User: The target is a DUF4440 domain-containing protein from Aquirufa: MRNGFYLSLLFILLGLSDLHAQTPLDSLHQPIIRFFDGFSQLNTALFRQNTTPDFILLEAGMIWNIDTLVNKVKPNPTIAYERKNSFTFLTSEQKGDVAWVTYWNQAEIHRGDQIRNVRWLESVVLVRQSGRWKIRLMHSTPMPK

The starting minibinder is: MKELLKALIKALKMIMKTLFEAYQEYKKKNGGSPEAEEVKKAYFATARILKKVLDALEEAEKQ

Folding the sequences together gives this model.
């Protein structure tokens, strides 16, 4: 009798944990993180998978499309490369199938013996397509140290 | 289109707020350093983009 009560309580607590395991914020943040994994993994398919077909990036008066980004990923097999991005999300809001997220993005980039530390203040507009959030617009501002 | 523009406006306003706060920190820390001036330029560049997006929303609402 006592063991039945404990097992029922455990299932209820696990069910509540599962109910809160996935939040709307995670679904908005993951496309952004996965997009930048395209740079870290040198995998341009991640850019396309996490953006809409008509994606644009606005940076310093420049307008980039996804093809431009793909062409900028030029791995050099004779040079060691590592990149780690870290994010600090500032706002994440949605209305219907449109969302907007602002964040700090920081990267440590290793190329051979060279180490670059860079950071950006960025924002994205996301749209929900077929149950998935994809980046429609990105605005990026390089920031000094 | 209107909802995308509205979302972008909200994001750009938050970016401008963050840039203004960053400018104040750089200015306080460095007394008008090149970093503070760079952030100030980024603030006004973002403001120009926001103006263009606001104009685009106004045009979209006429249709």

Where do they meet?

Advisor: The binder's first helix lies across target strands bearing V98, W100, T102, L121, V125 and H139. Its far end and the second helix meet the target loop at M143 and P144. All structures and binding outcomes here are computational estimates, not measurements.

User: What does M14A do in the first helix?

Advisor: M14A is predicted to bind more tightly and becomes the current lead. Methionine rests against target T91 and T102, which alanine hardly reaches, so the contacts alone don't explain the gain.

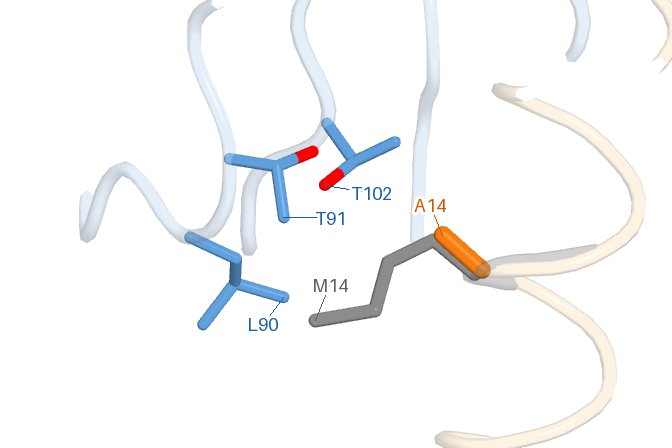
M14A beside target L90, T91 and T102, with the old side chain gray, the new one orange and target residues blue. Dashes in these pictures mark polar contacts in a single prediction; the text follows the consensus of the predictions, so the two can differ.

User: What about adding A7I, K10E and A11M?

Advisor: Predicted binding is far weaker. In the current lead, all three positions lie by target W100, but the variant cannot be placed reliably. Enlarging two alanines may crowd that surface, though the charge reversal could also matter.

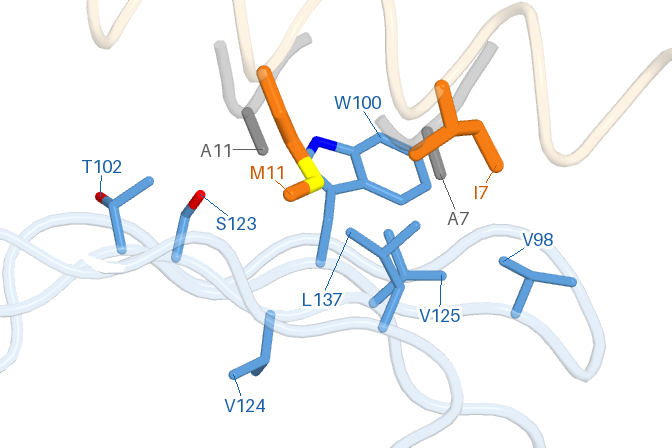
A11M and A7I near target W100, T102, S123 and V125.

User: And L4Y, I15M and V39M?

Advisor: This design is expected to bind much more weakly, and its placement is uncertain. It alters three separate contacts: L4 with target V98 and R136, I15 with target T102, L121 and S123, and V39 with the target loop. No single mutation can be blamed.

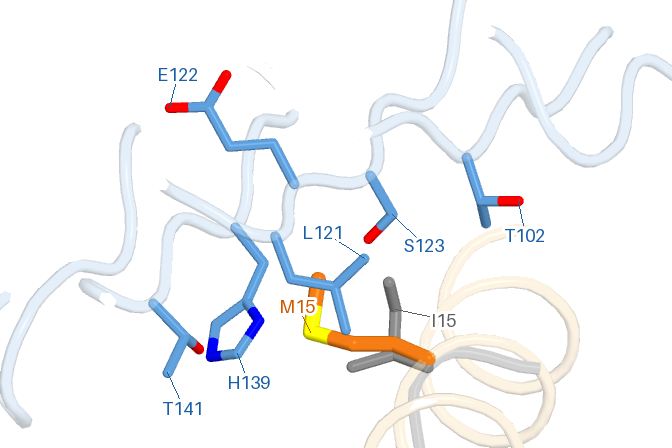
I15M among target T102, L121, S123 and H139.

User: How do K10Y, I15M and L19P fare?

Advisor: They give far weaker predicted binding, with no dependable bound structure. L19 ordinarily meets target L121 and M143. Proline lacks the backbone NH that a helix needs, making it a plausible but unproven cause.

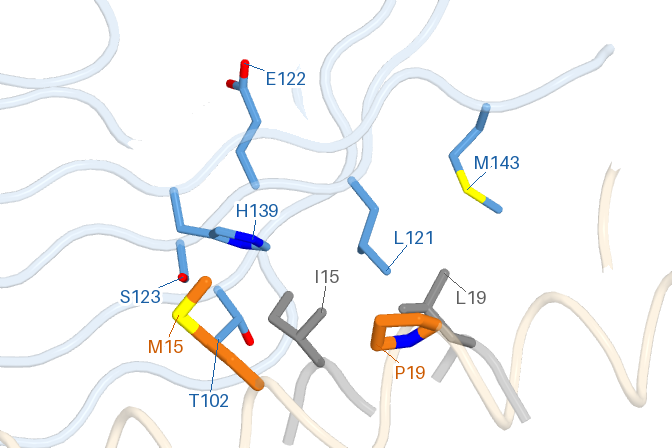
I15M and L19P laid onto the earlier pose, near target L121, S123 and M143.

User: What happens with K10T, A14S and T46F?

Advisor: The design is predicted to bind far more weakly. S14 hydrogen-bonds to target W100, T10 stays against that ring, and F46 reaches target L58 and H139. However, the binder shifts and L4 leaves target V98 and R136. New contacts need not mean a better fit.

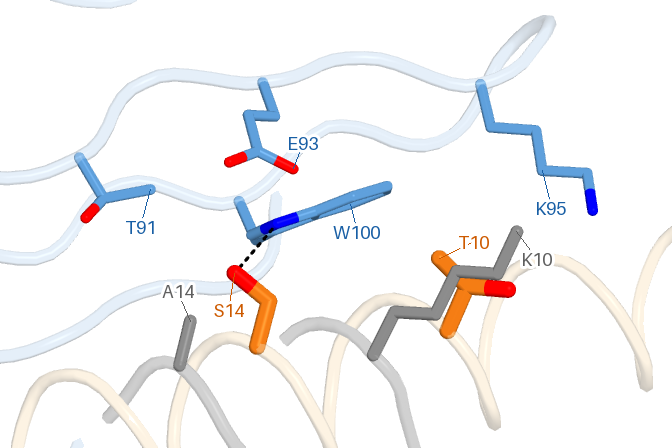
A14S and K10T near target E93, K95 and W100, with the old binder laid onto the new pose.

User: And A7Y alone?

Advisor: Much weaker binding is predicted. A7 nestles against target W100 and V125, whereas the tyrosine variant finds no reliable position. The gap probably fits a methyl group but not an aromatic ring.

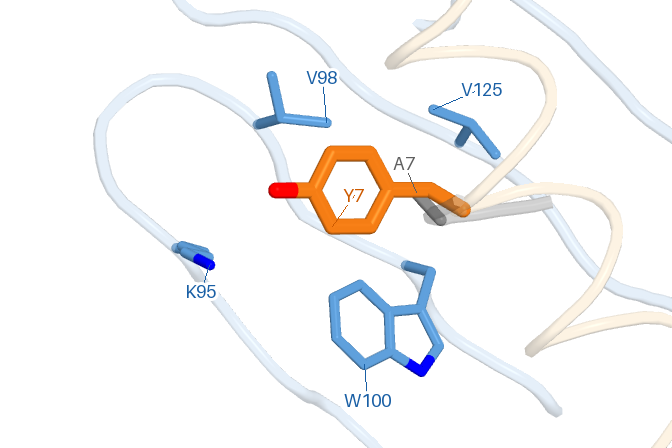
A7Y beside target V98, W100 and V125.

User: What does L4M do?

Advisor: It is predicted to bind more weakly. Methionine keeps contact with target R136 but trades V98 for V127. Branched leucine may fill this patch better than a flexible, straight chain.

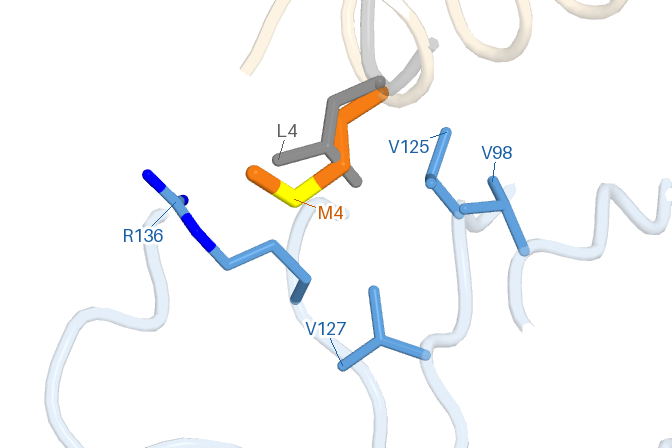
L4M near target V98, V127 and R136.

User: What about A45K and E59K in the second helix?

Advisor: Predicted binding is about the same, so neither is kept. Neither position contacts the target steadily before or after, which may explain the tolerance for altered charge.

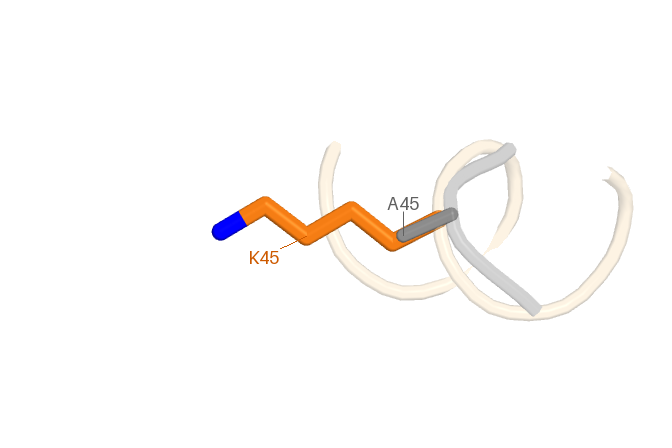
A45K, with no target residue close enough to draw.

User: And E21D, Y26F and E38Q?

Advisor: This design is modelled to bind far more weakly. Y26 hydrogen-bonds to target R119 and the backbone of P144 and K145. Phenylalanine, lacking the hydroxyl, loses those bonds. Q38 still meets target P144 and position 21 has no steady partner, so Y26F is the likeliest cause, though it is not isolated.

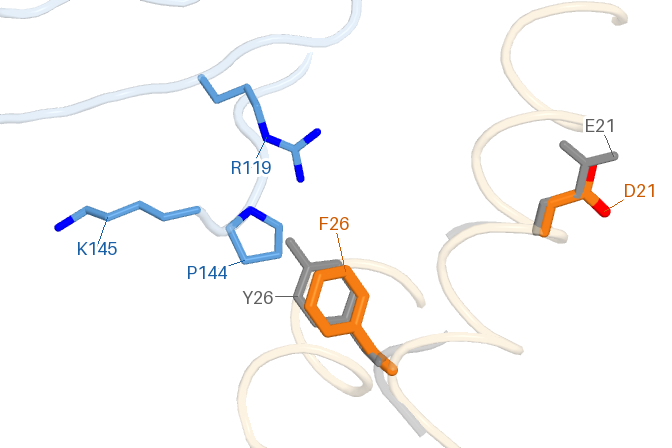
Y26F and E21D, with target R119, P144 and K145.

User: How do E3N and L8V compare?

Advisor: Expected binding is essentially unchanged, and the current lead stays. Valine preserves leucine's hydrophobic contact with target V125, and position 3 remains peripheral. Binder L4 loses target V98 at no evident cost.

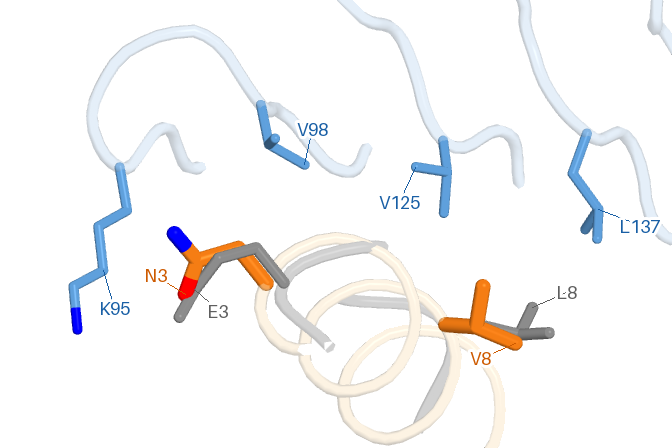
L8V and E3N near target K95, V98 and V125.

User: What about E3Q with L12F?

Advisor: The pair is predicted to bind much more weakly. L12 lies against target H139, while F12 meets target L137 in a shifted binder whose L4 loses target V98 and R136. Position 3 contributes little contact either way, so the bulky ring may be responsible.

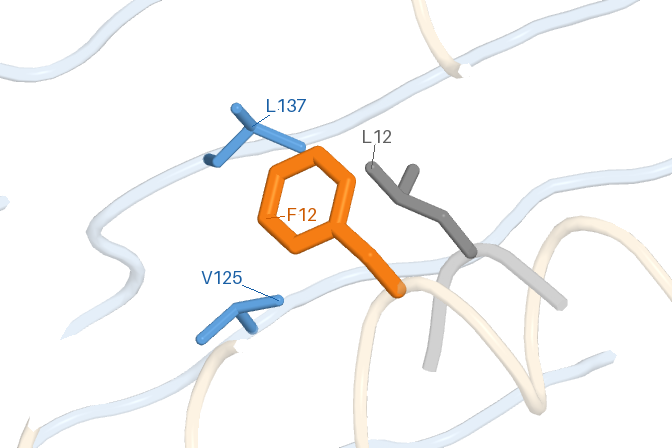
L12F near target V125 and L137, with the old binder laid onto the new pose.

User: And L4A?

Advisor: Computed binding is far weaker. Leucine leans on target V98 and R136, whereas alanine only grazes target V98, V125 and L137. Together with L4M, this suggests that both size and shape matter here.

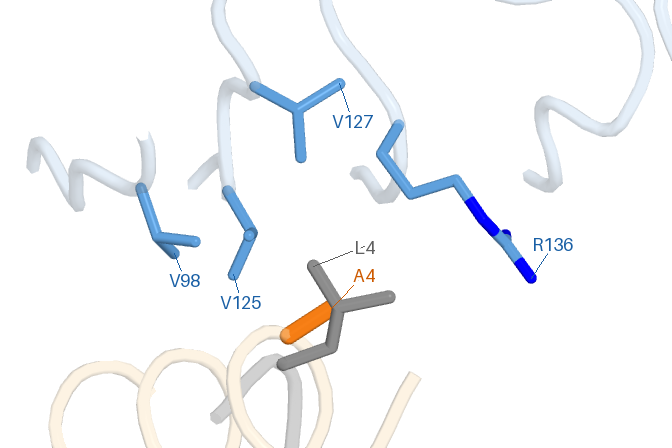
L4A beside target V98, V125 and R136.

User: What do A14K and E59K do?

Advisor: Tighter binding is predicted, and both enter the current lead. K14 lies along target L90, T91 and T102, where alanine makes little contact, while K59 has no steady partner. Length alone is an unlikely explanation, since methionine fares worse than alanine. Lysine's polar tip may suit this patch, or the overall charge may help.

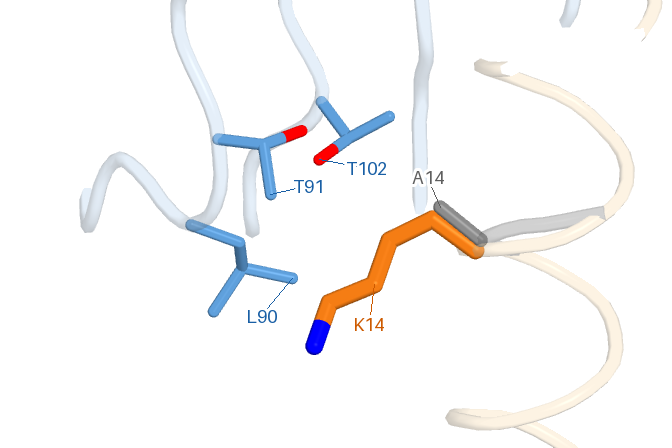
A14K beside target L90, T91 and T102.

User: And A45K on that design?

Advisor: Predicted binding holds about level, so the mutation is not kept. Neither alanine nor lysine engages the target steadily in this arrangement.

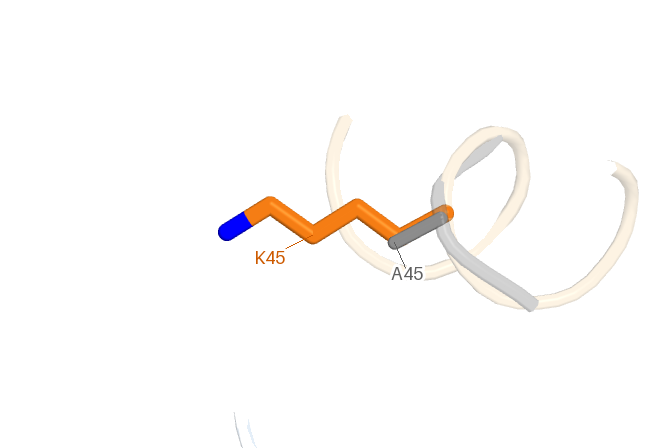
A45K, with no target residue within drawing distance.

User: What about A7E and E38Q?

Advisor: The design is expected to bind far more weakly, with no trustworthy placement. Glutamate probably forces bulk and charge against hydrophobic target W100 and V125, although altering E38 beside target P144 may contribute.

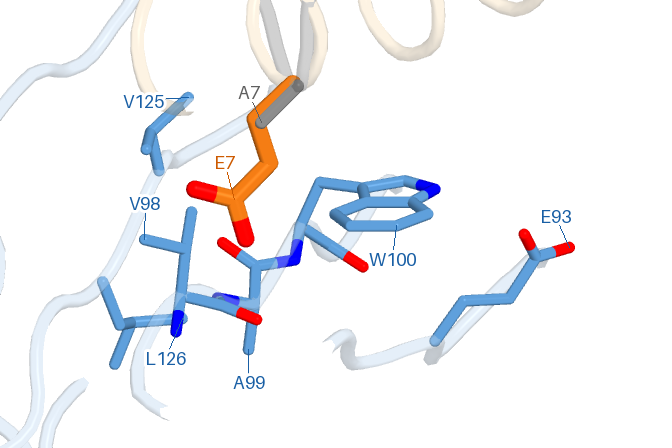
A7E laid onto the earlier pose, near target V98, W100 and V125.

User: How does E35S fare?

Advisor: It is predicted to bind much more weakly. E35 rests against target P144, which the shorter serine scarcely reaches. The binder shifts, and K14 gains a salt bridge to target E93, but L4 loses target R136 and A7 loses target W100 and V125. The loop contact may help hold the binder in register.

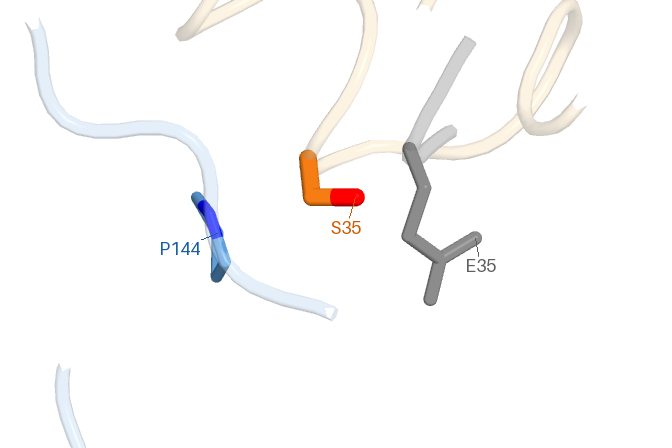
E35S beside target P144.

User: And A7I, K14S and E38L?

Advisor: Modelled binding is far weaker, and the bound arrangement is unresolved. The mutations shorten the side chain by target T91, remove a charge by target P144 and add bulk by target W100. Every design enlarging A7 fares this way, which points to crowding.

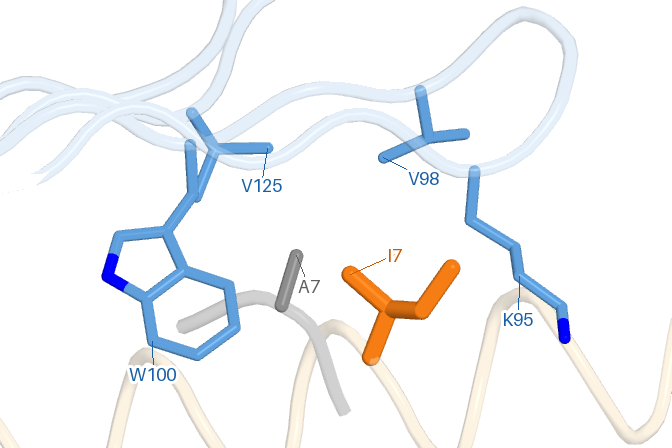
A7I near target V98, W100 and V125.

User: What about K14A, E35S and A45K?

Advisor: This design is predicted to bind more tightly and becomes the current lead. The binder shifts: position 14 moves from target L90, T91 and T102 to W100, K45 reaches target G61, and S35 only brushes target P144. A7 leaves target W100 for K95 and V98, while L4 loses target V98 and R136. Alone, E35S is unfavorable and A45K neutral, so the mutations seem to depend on one another.

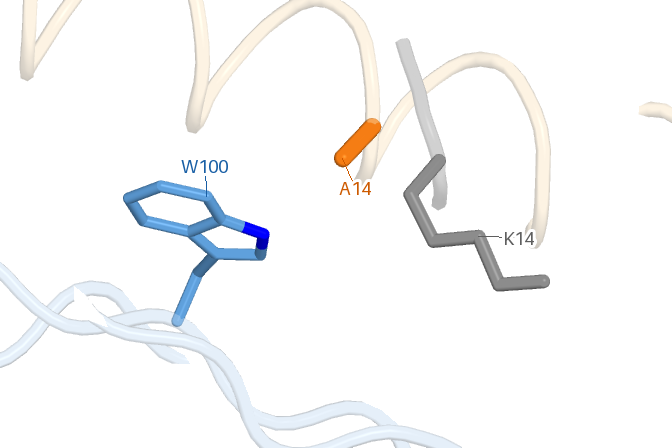
K14A beside target W100, with the old binder laid onto the new pose.

User: Which design is best overall?

Advisor: That one, which is predicted to bind far more tightly than the start and has a confidently modelled interface. It carries M14A, E35S, A45K and E59K: MKELLKALIKALKAIMKTLFEAYQEYKKKNGGSPSAEEVKKAYFKTARILKKVLDALEKAEKQ

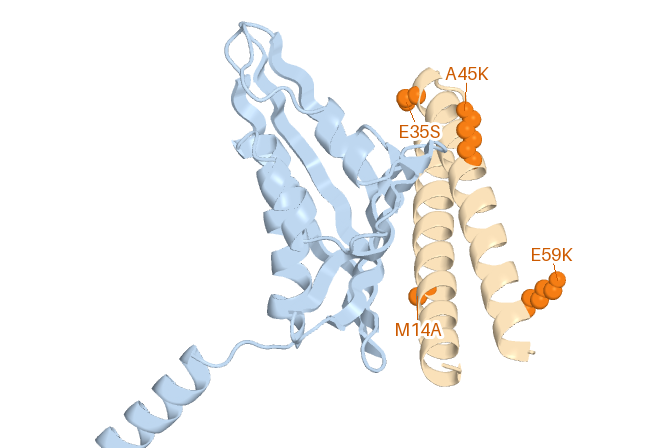
The whole final complex, with the target pale blue, the binder pale orange and side chains that differ from the start as orange spheres.

User: What does this target want from a binder?

Advisor: The predictions favor a helix with small side chains where it lies closest to the strands. In the best design, A7 meets target K95 and V98, while A11 and A14 join K10 and I15 around target W100. Hydrophobic L8 covers target V98, and L19 covers target L121, H139 and T141. T18 hydrogen-bonds to target T102, and Y26 to the backbone of target P144. The second helix adds V39 against target M143, K45 against target G61, and I49 and L50 against target L58.

The predictions argue against enlarging A7 and, less directly, against proline in the helix, an aromatic ring at position 12 or removing the Y26 hydroxyl. They favor L4 and E35 in the earlier arrangement, but those contacts fade in the best design, so each side chain is best judged alongside its neighbors and the way the binder sits.